A tryptophan on one of the target's helices marks the centre of this binding site, with a tyrosine one turn away. The target is a response regulator receiver protein from Sporocytophaga, and its partner is a 63-residue helical minibinder.

Target: MKIRILYLDDEEYNRKAFYANFRNRYEIQLCASNKEVLDLLQQGNQYDIIILDQFKPDITGFDFLYNIKLHYEPVRIVITAYKDSRTLKEARREGDIFDFHFKPWLTEELEDIIQRAVNYINWKQNVIP

Starting binder: MSIADLSPAERRRLERDARRAFRRVGGTNRRAIYVTAFYLSQKYPDLNASELLALARRIAREQ

Co-folded model of the target and the binder:
């Protein structure tokens, strides 16, 4: 079965670019808002990887990450313009974030991060009883 | 390849890398253990992955 990726970005151009670059390799669900993500999870949909755009390390951003965790434990990747390394380290810890990537993303760079997440998923299935 | 096959110096380096990785990963202890063991498996691909997981669990217990 293909790896299932949920990609959140509020800009249509970015959603179209992500889909065009990755649709042949992964099963992709696009979302435009935090609400759409939570609605899909509440409906019982599950994804191997959730990629979140425009994360801000504030109460709203952390509440959103927390609400995703309540449903299940996907690999979470965050794309952000926010570059304060101390705040990102805390956000990684508090949000159980697998990896961060900075905007603007290049296809190759995002592909590398996704592959590391896939490698982690495969490793976990083979190593964790 | 087993951790037991490493020289004492190599074993000490592995221990330092594992502790550093565990501190950097953060999160819940379970996630910190898994991601640490995964990182170690990528850095030491010849070492047995289950042994690296056991190492990460031991480090977590010592915290």
């Amino acid at each position: 079965m293909k790896i299932r990726i949920l990609y959140l970005d509020d800009e249509e151009y970015n959603r179209k670019a992500f889909y065009a670059n990755f649709r042949n390799r992964y099963e992709i669900q696009l979302c435009a808002s935090n609400k759409e993500v939570l609605d899909l999870l509440q409906q019982g949909n599950q994804y191997d990887i959730i990629i979140l755009d425009q994360f801000k390390p504030d109460i709203t951003g952390f509440d959103f990450l927390y609400n995703i965790k309540l449903h299940y434990e996907p690999v979470r990747i965050v794309i952000t313009a926010y570059k304060d390394s101390r705040t990102l380290k805390e956000a990684r810890r508090e949000g159980d974030i697998f990896d961060f990537h900075f905007k603007p993303w290049l296809t190759e760079e995002l592909e590398d991060i996704i592959q590391r997440a896939v490698n982690y998923i495969n490793w976990k299935q083979n190593v964790i009883p | 390849m087993s951790i037991a096959d490493l020289s004492p110096a190599e074993r000490r380096r592995l221990e330092r890398d594992a502790r550093r990785a565990f501190r950097r990963v953060g999160g819940t202890n379970r996630r910190a253990i898994y991601v640490t063991a995964f990182y170690l498996s990528q850095k030491y691909p010849d070492l047995n992955a289950s042994e690296l997981l056991a190492l990460a669990r031991r480090i977590a217990r010592e915290q």

Substitutions always belong to the binder, and residues numbered above 63 belong to the target. Initially, the binder's second helix surrounds target W123 and Y120, its third helix reaches V127 and I128, and R30 and R31 form salt bridges with E73 and D96. All structures and binding effects here are model predictions, so experiments might show something different. Each variant is made from, and compared with, the best so far, called the working design.

Is A37L predicted to be beneficial, detrimental or neutral?

Result: Strongly detrimental. A37, in the second helix, rests against target W123, and with leucine the model finds no reliable binding arrangement. The space beside the indole ring probably fits little more than a methyl group.

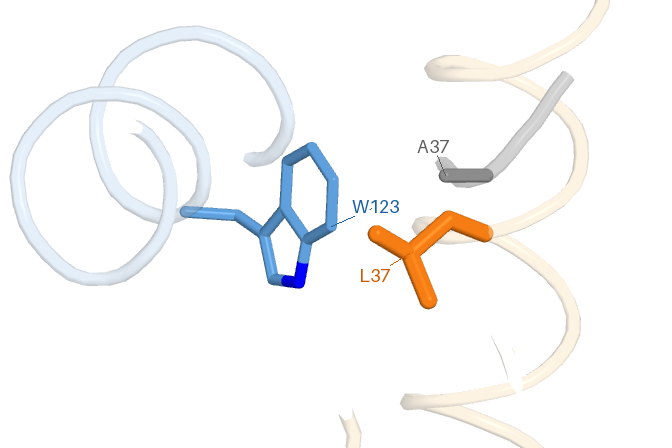
A37L beside W123, with the old side chain in gray, the new one in orange and the target's residues in blue. Here and below, any dashes link polar atoms that lie close in one sampled model; the description keeps to bonds found in a majority of the models.

What would you expect V35Y with F38M to do to binding?

Result: Probably weaken it greatly. V35 lies against target Y120, while F38 nestles among F98, N119, Y120 and W123. The variant cannot be placed with confidence. Tyrosine may crowd the site, or flexible methionine may replace the flat ring poorly.

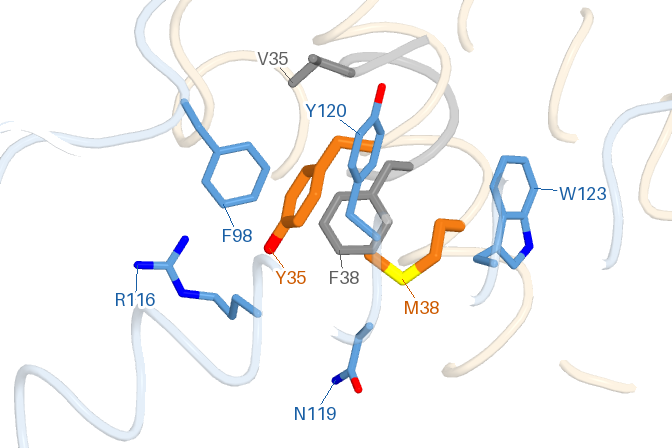
V35Y and F38M with target F98, R116, N119, Y120 and W123.

Does the T28S variant bind less well than the working design?

Result: No, about as well, by prediction. This loop residue hydrogen-bonds to target D96 through its backbone, and serine does the same, so threonine's methyl group seems dispensable. The working design keeps T28.

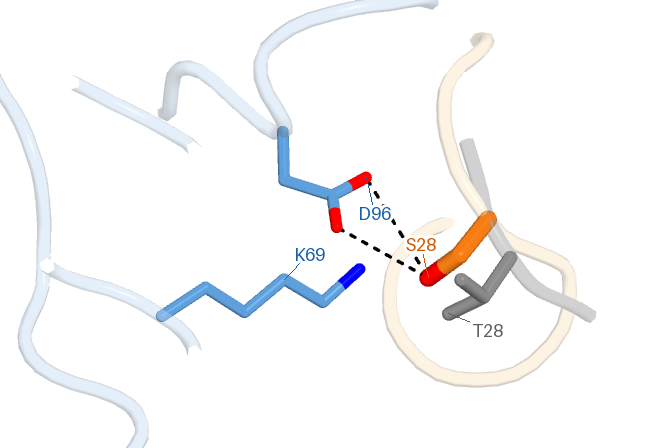
T28S with target K69 and D96.

Does T28A with S41A improve the fit to the target?

Result: No, predicted binding worsens, and the pose becomes uncertain. Alanine could still offer a backbone bond at 28, but it lacks the hydroxyl of S41, which hydrogen-bonds to target W123 from the second helix. That loss is a plausible cause, though the loop may also suffer.

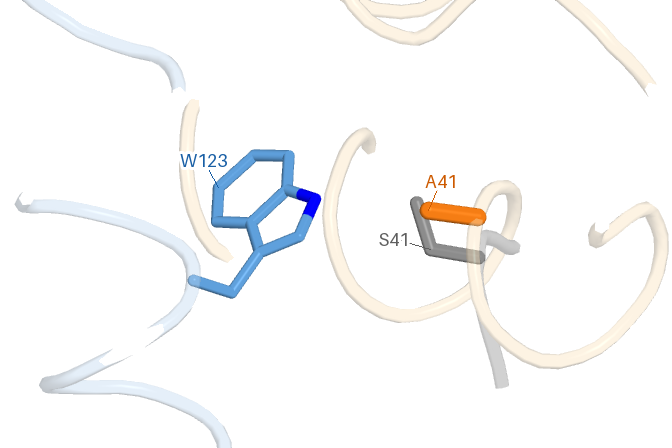
S41A beside target W123.

Which label suits R31M: beneficial, detrimental or neutral?

Result: Beneficial in the model, and this becomes the working design. Early in the second helix, methionine gives up arginine's salt bridge to target D96 but still lies against that residue and also reaches F98. Nonpolar contact may be worth more here than charge pairing. Elsewhere, the binder's G26 backbone gains a hydrogen bond to R93, and V35 eases away from Y120.

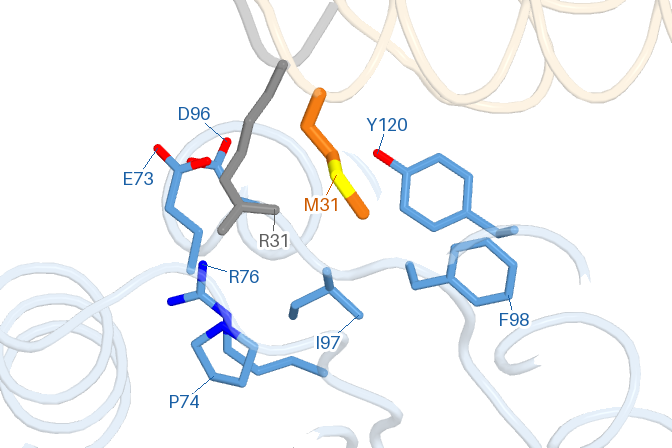
R31M among target residues including E73, D96, I97 and F98.

How would you expect F38T with L53M to affect binding?

Result: It probably weakens it sharply. F38 now sits against target N119, Y120 and W123, and L53, in the third helix, against V127. No dependable complex emerges. Small, polar threonine seems a poor substitute for the ring, but methionine may share the blame.

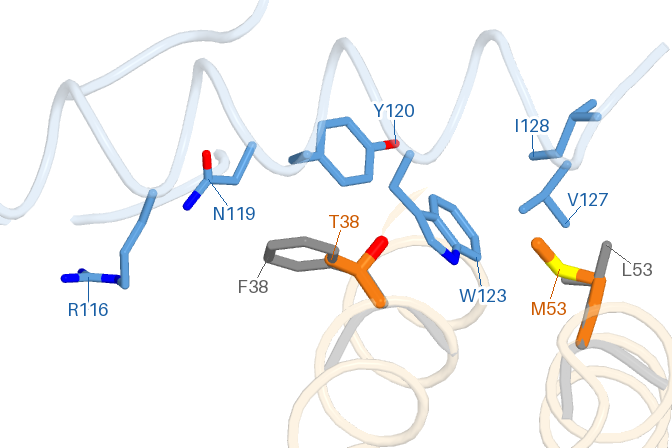
F38T and L53M laid onto the earlier design's pose, near target Y120, W123, V127 and I128.

Does the F38V variant bind less well than the working design?

Result: Yes, far less well in the prediction, with no trustworthy pose. Valine is hydrophobic but short, and probably cannot span target N119, Y120 and W123. Because it is the only change, position 38 evidently matters in its own right.

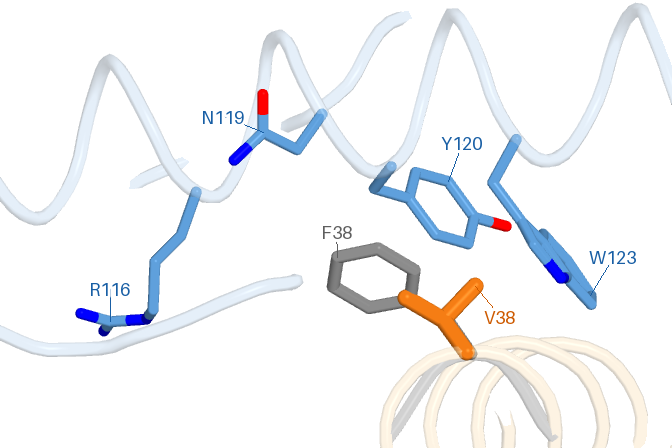
F38V laid onto the earlier design's pose, with target R116, N119, Y120 and W123.

Does A37V improve complementarity at the interface?

Result: No, computed binding worsens greatly. Alanine's snug contact with target W123 gives way to an uncertain placement. As with leucine, crowding is the likely reason, even though valine adds just two methyl groups.

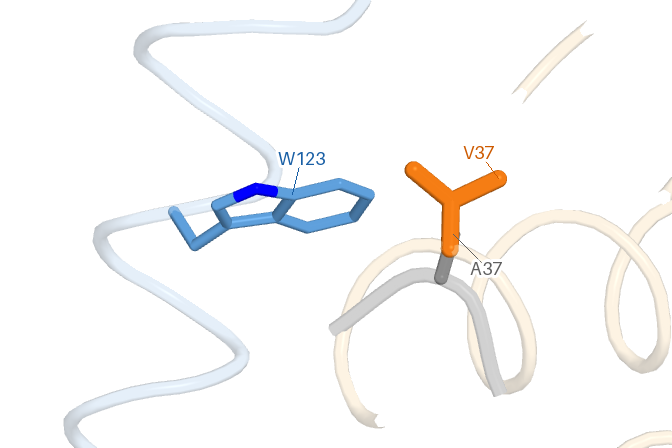
A37V beside target W123.

Is S50R with L53F beneficial, detrimental or neutral?

Result: Predicted to be very detrimental. In the third helix, S50 only grazes target V127, while L53 presses against it. Both substitutions add bulk, and the model cannot settle on a complex. Either could be holding the helix off the target.

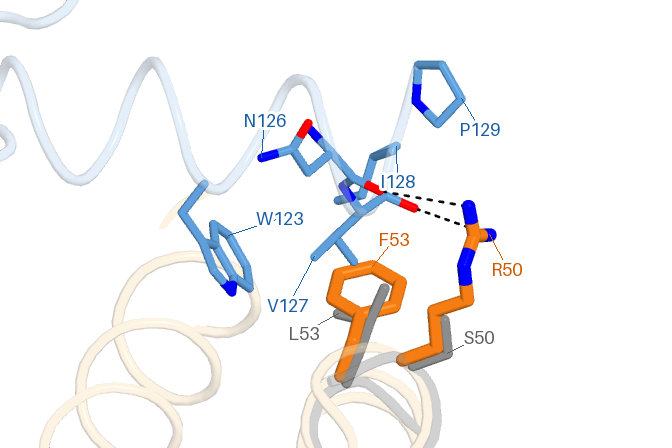
S50R and L53F with target W123, N126, V127, I128 and P129.

What, if anything, should R24K with L53S do to binding?

Result: Probably weaken it severely, leaving the binding mode unresolved. R24, in the first helix, merely brushes target R92, and lysine keeps its charge. The likelier culprit is serine, which removes the hydrophobic side chain lying on V127, though neither change is tested alone.

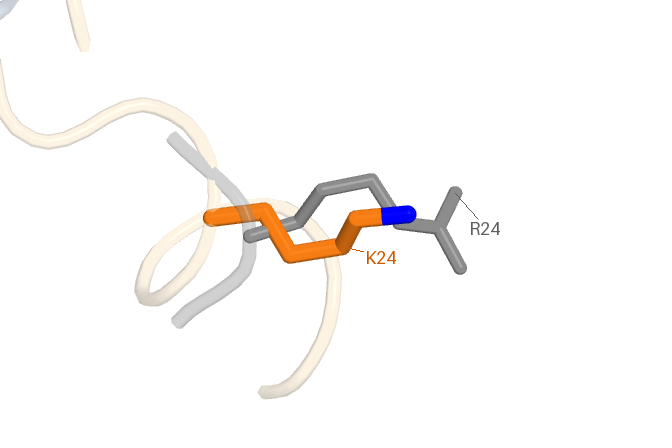
R24K, with no target residue close enough to be drawn.

Does the variant with A37Q and F38A bind less well than the working design?

Result: Yes, it is expected to bind much less well. Glutamine puts a long polar chain against target W123, while alanine removes the ring that meets N119, Y120 and W123. No convincing pose is found, consistent with the single substitutions at both positions.

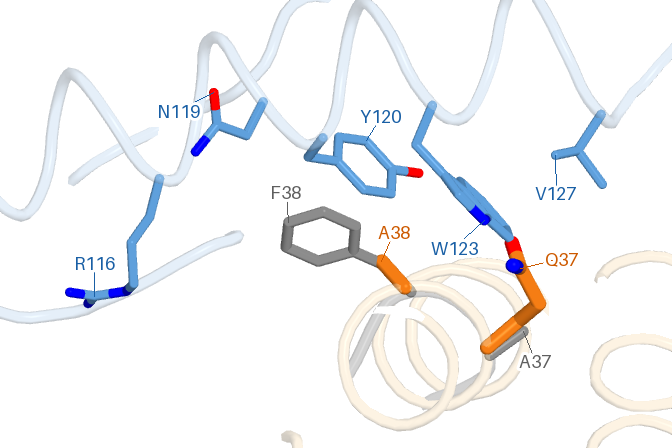
A37Q and F38A laid onto the earlier design's pose, with target R116, N119, Y120, W123 and V127.

Does V35I with S50K improve the interface?

Result: Yes, predicted binding improves, and both join the working design. V35 only skims target F98 and Y120, whereas isoleucine, one carbon larger, settles against F98. K50 lightly touches N126 as well as V127, and binder L53 gains contact with I128. Better hydrophobic filling is a reasonable explanation, but the credit cannot be divided.

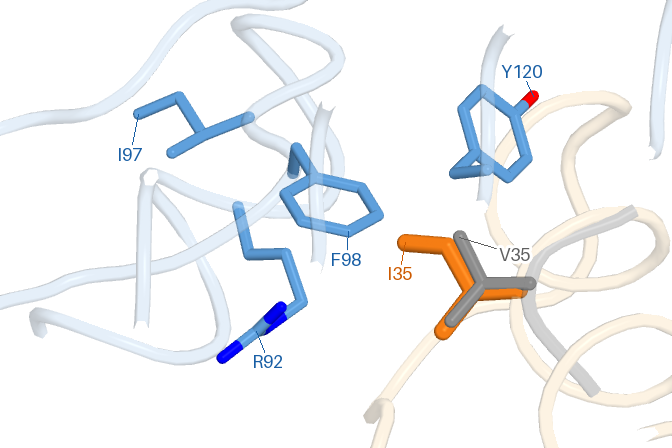
V35I with target R92, I97, F98 and Y120.

Would you call Y34T with S41T beneficial, detrimental or neutral?

Result: Heavily detrimental, as modelled. From the second helix, Y34 stretches across target Y120, W123, K124 and I128. Threonine keeps Y120 and I128 and adds a hydrogen bond to Y120, but loses the other two. T41 retains the hydrogen bond to W123 and also leans on it. Although T28 gains contact with D96, binder N29 loses its hydrogen bond there, and A49 and L53 leave V127. The missing aromatic ring may explain much of this, but T41 could contribute.

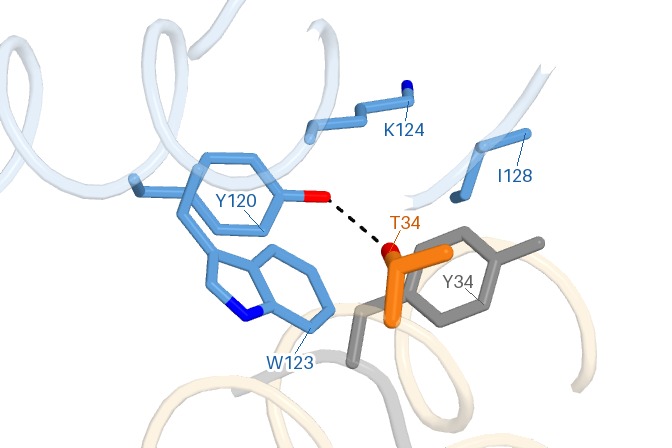
Y34T with target Y120, W123, K124 and I128.

What would you expect from F38V now that I35 and K50 are present?

Result: Probably much weaker binding again, with no secure placement. The newer residues apparently cannot make up for the ring's contacts with target N119, Y120 and W123.

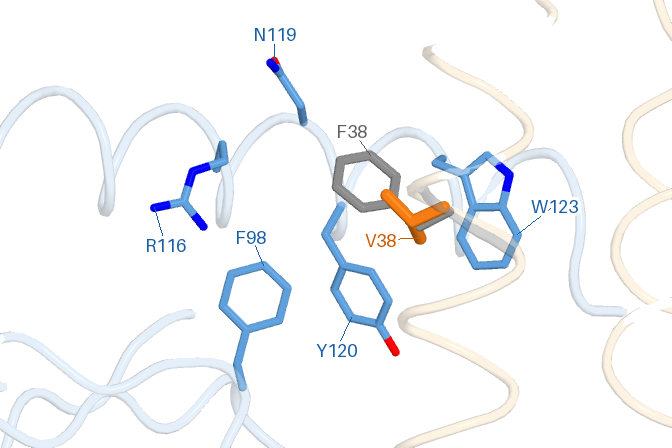
F38V laid onto the earlier design's pose, with target F98, R116, N119, Y120 and W123.

Does the Y39D variant bind less well than the working design?

Result: No, it is predicted to bind better, and D39 is carried forward. Y39, in the second helix, has no lasting contact with the target, whereas aspartate forms a salt bridge with R116. That charge pair plausibly outweighs the loosening of binder A49 from V127.

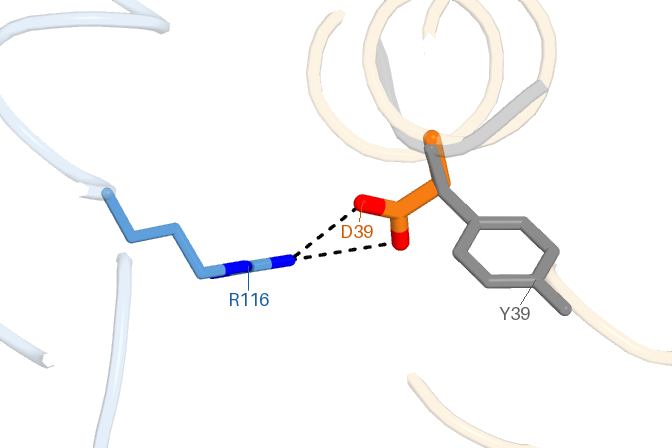
Y39D beside target R116.

Does A49I improve complementarity with the target?

Result: No, modelled binding worsens greatly. A49, in the third helix, just reaches target W123 and V127. Isoleucine presses on both, and T28 gains packing and a hydrogen bond with D96. However, Y34 loses W123, and K50 and L53 lose V127, suggesting that the larger side chain wedges its neighbours away.

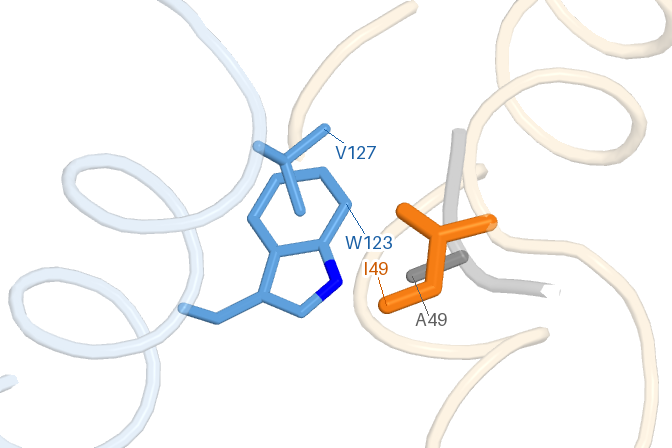
A49I with target W123 and V127.

The best design overall carries R31M, V35I, Y39D and S50K. It is predicted to bind far better than the starting binder, and its interface is modelled with confidence.

Final binder: MSIADLSPAERRRLERDARRAFRRVGGTNRMAIYITAFDLSQKYPDLNAKELLALARRIAREQ

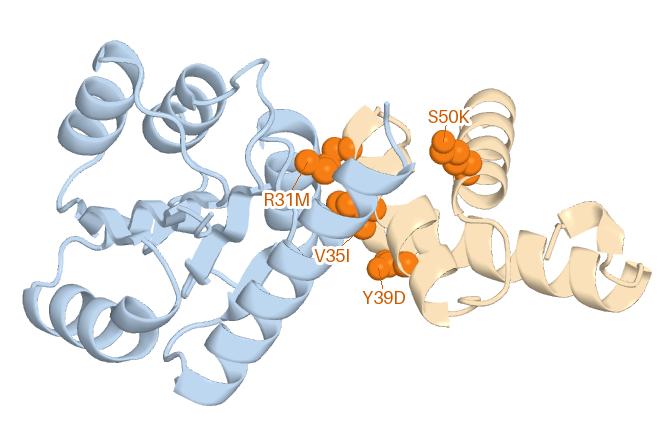
The whole final complex, with the target pale blue, the binder pale orange and side chains that differ from the start as orange spheres.

The predictions favor a binder that closely encloses target Y120 and W123. That means phenylalanine at 38, alanine at 37 and a small residue at 49. Tyrosine at 34, serine at 41 and leucine at 53, the last against V127 and I128, also look worth keeping, although they are only changed in pairs.

Around this core, the model prefers methionine at 31 against target D96 and aspartate at 39 opposite R116, along with the combination of isoleucine at 35 on F98 and lysine at 50 on V127. Binder N29 hydrogen-bonds to D96 and R30 pairs with E73, while 28 accepts threonine or serine. The clearest things to avoid, by these predictions, are shrinking the ring at 38 and adding bulk at 37 or 49.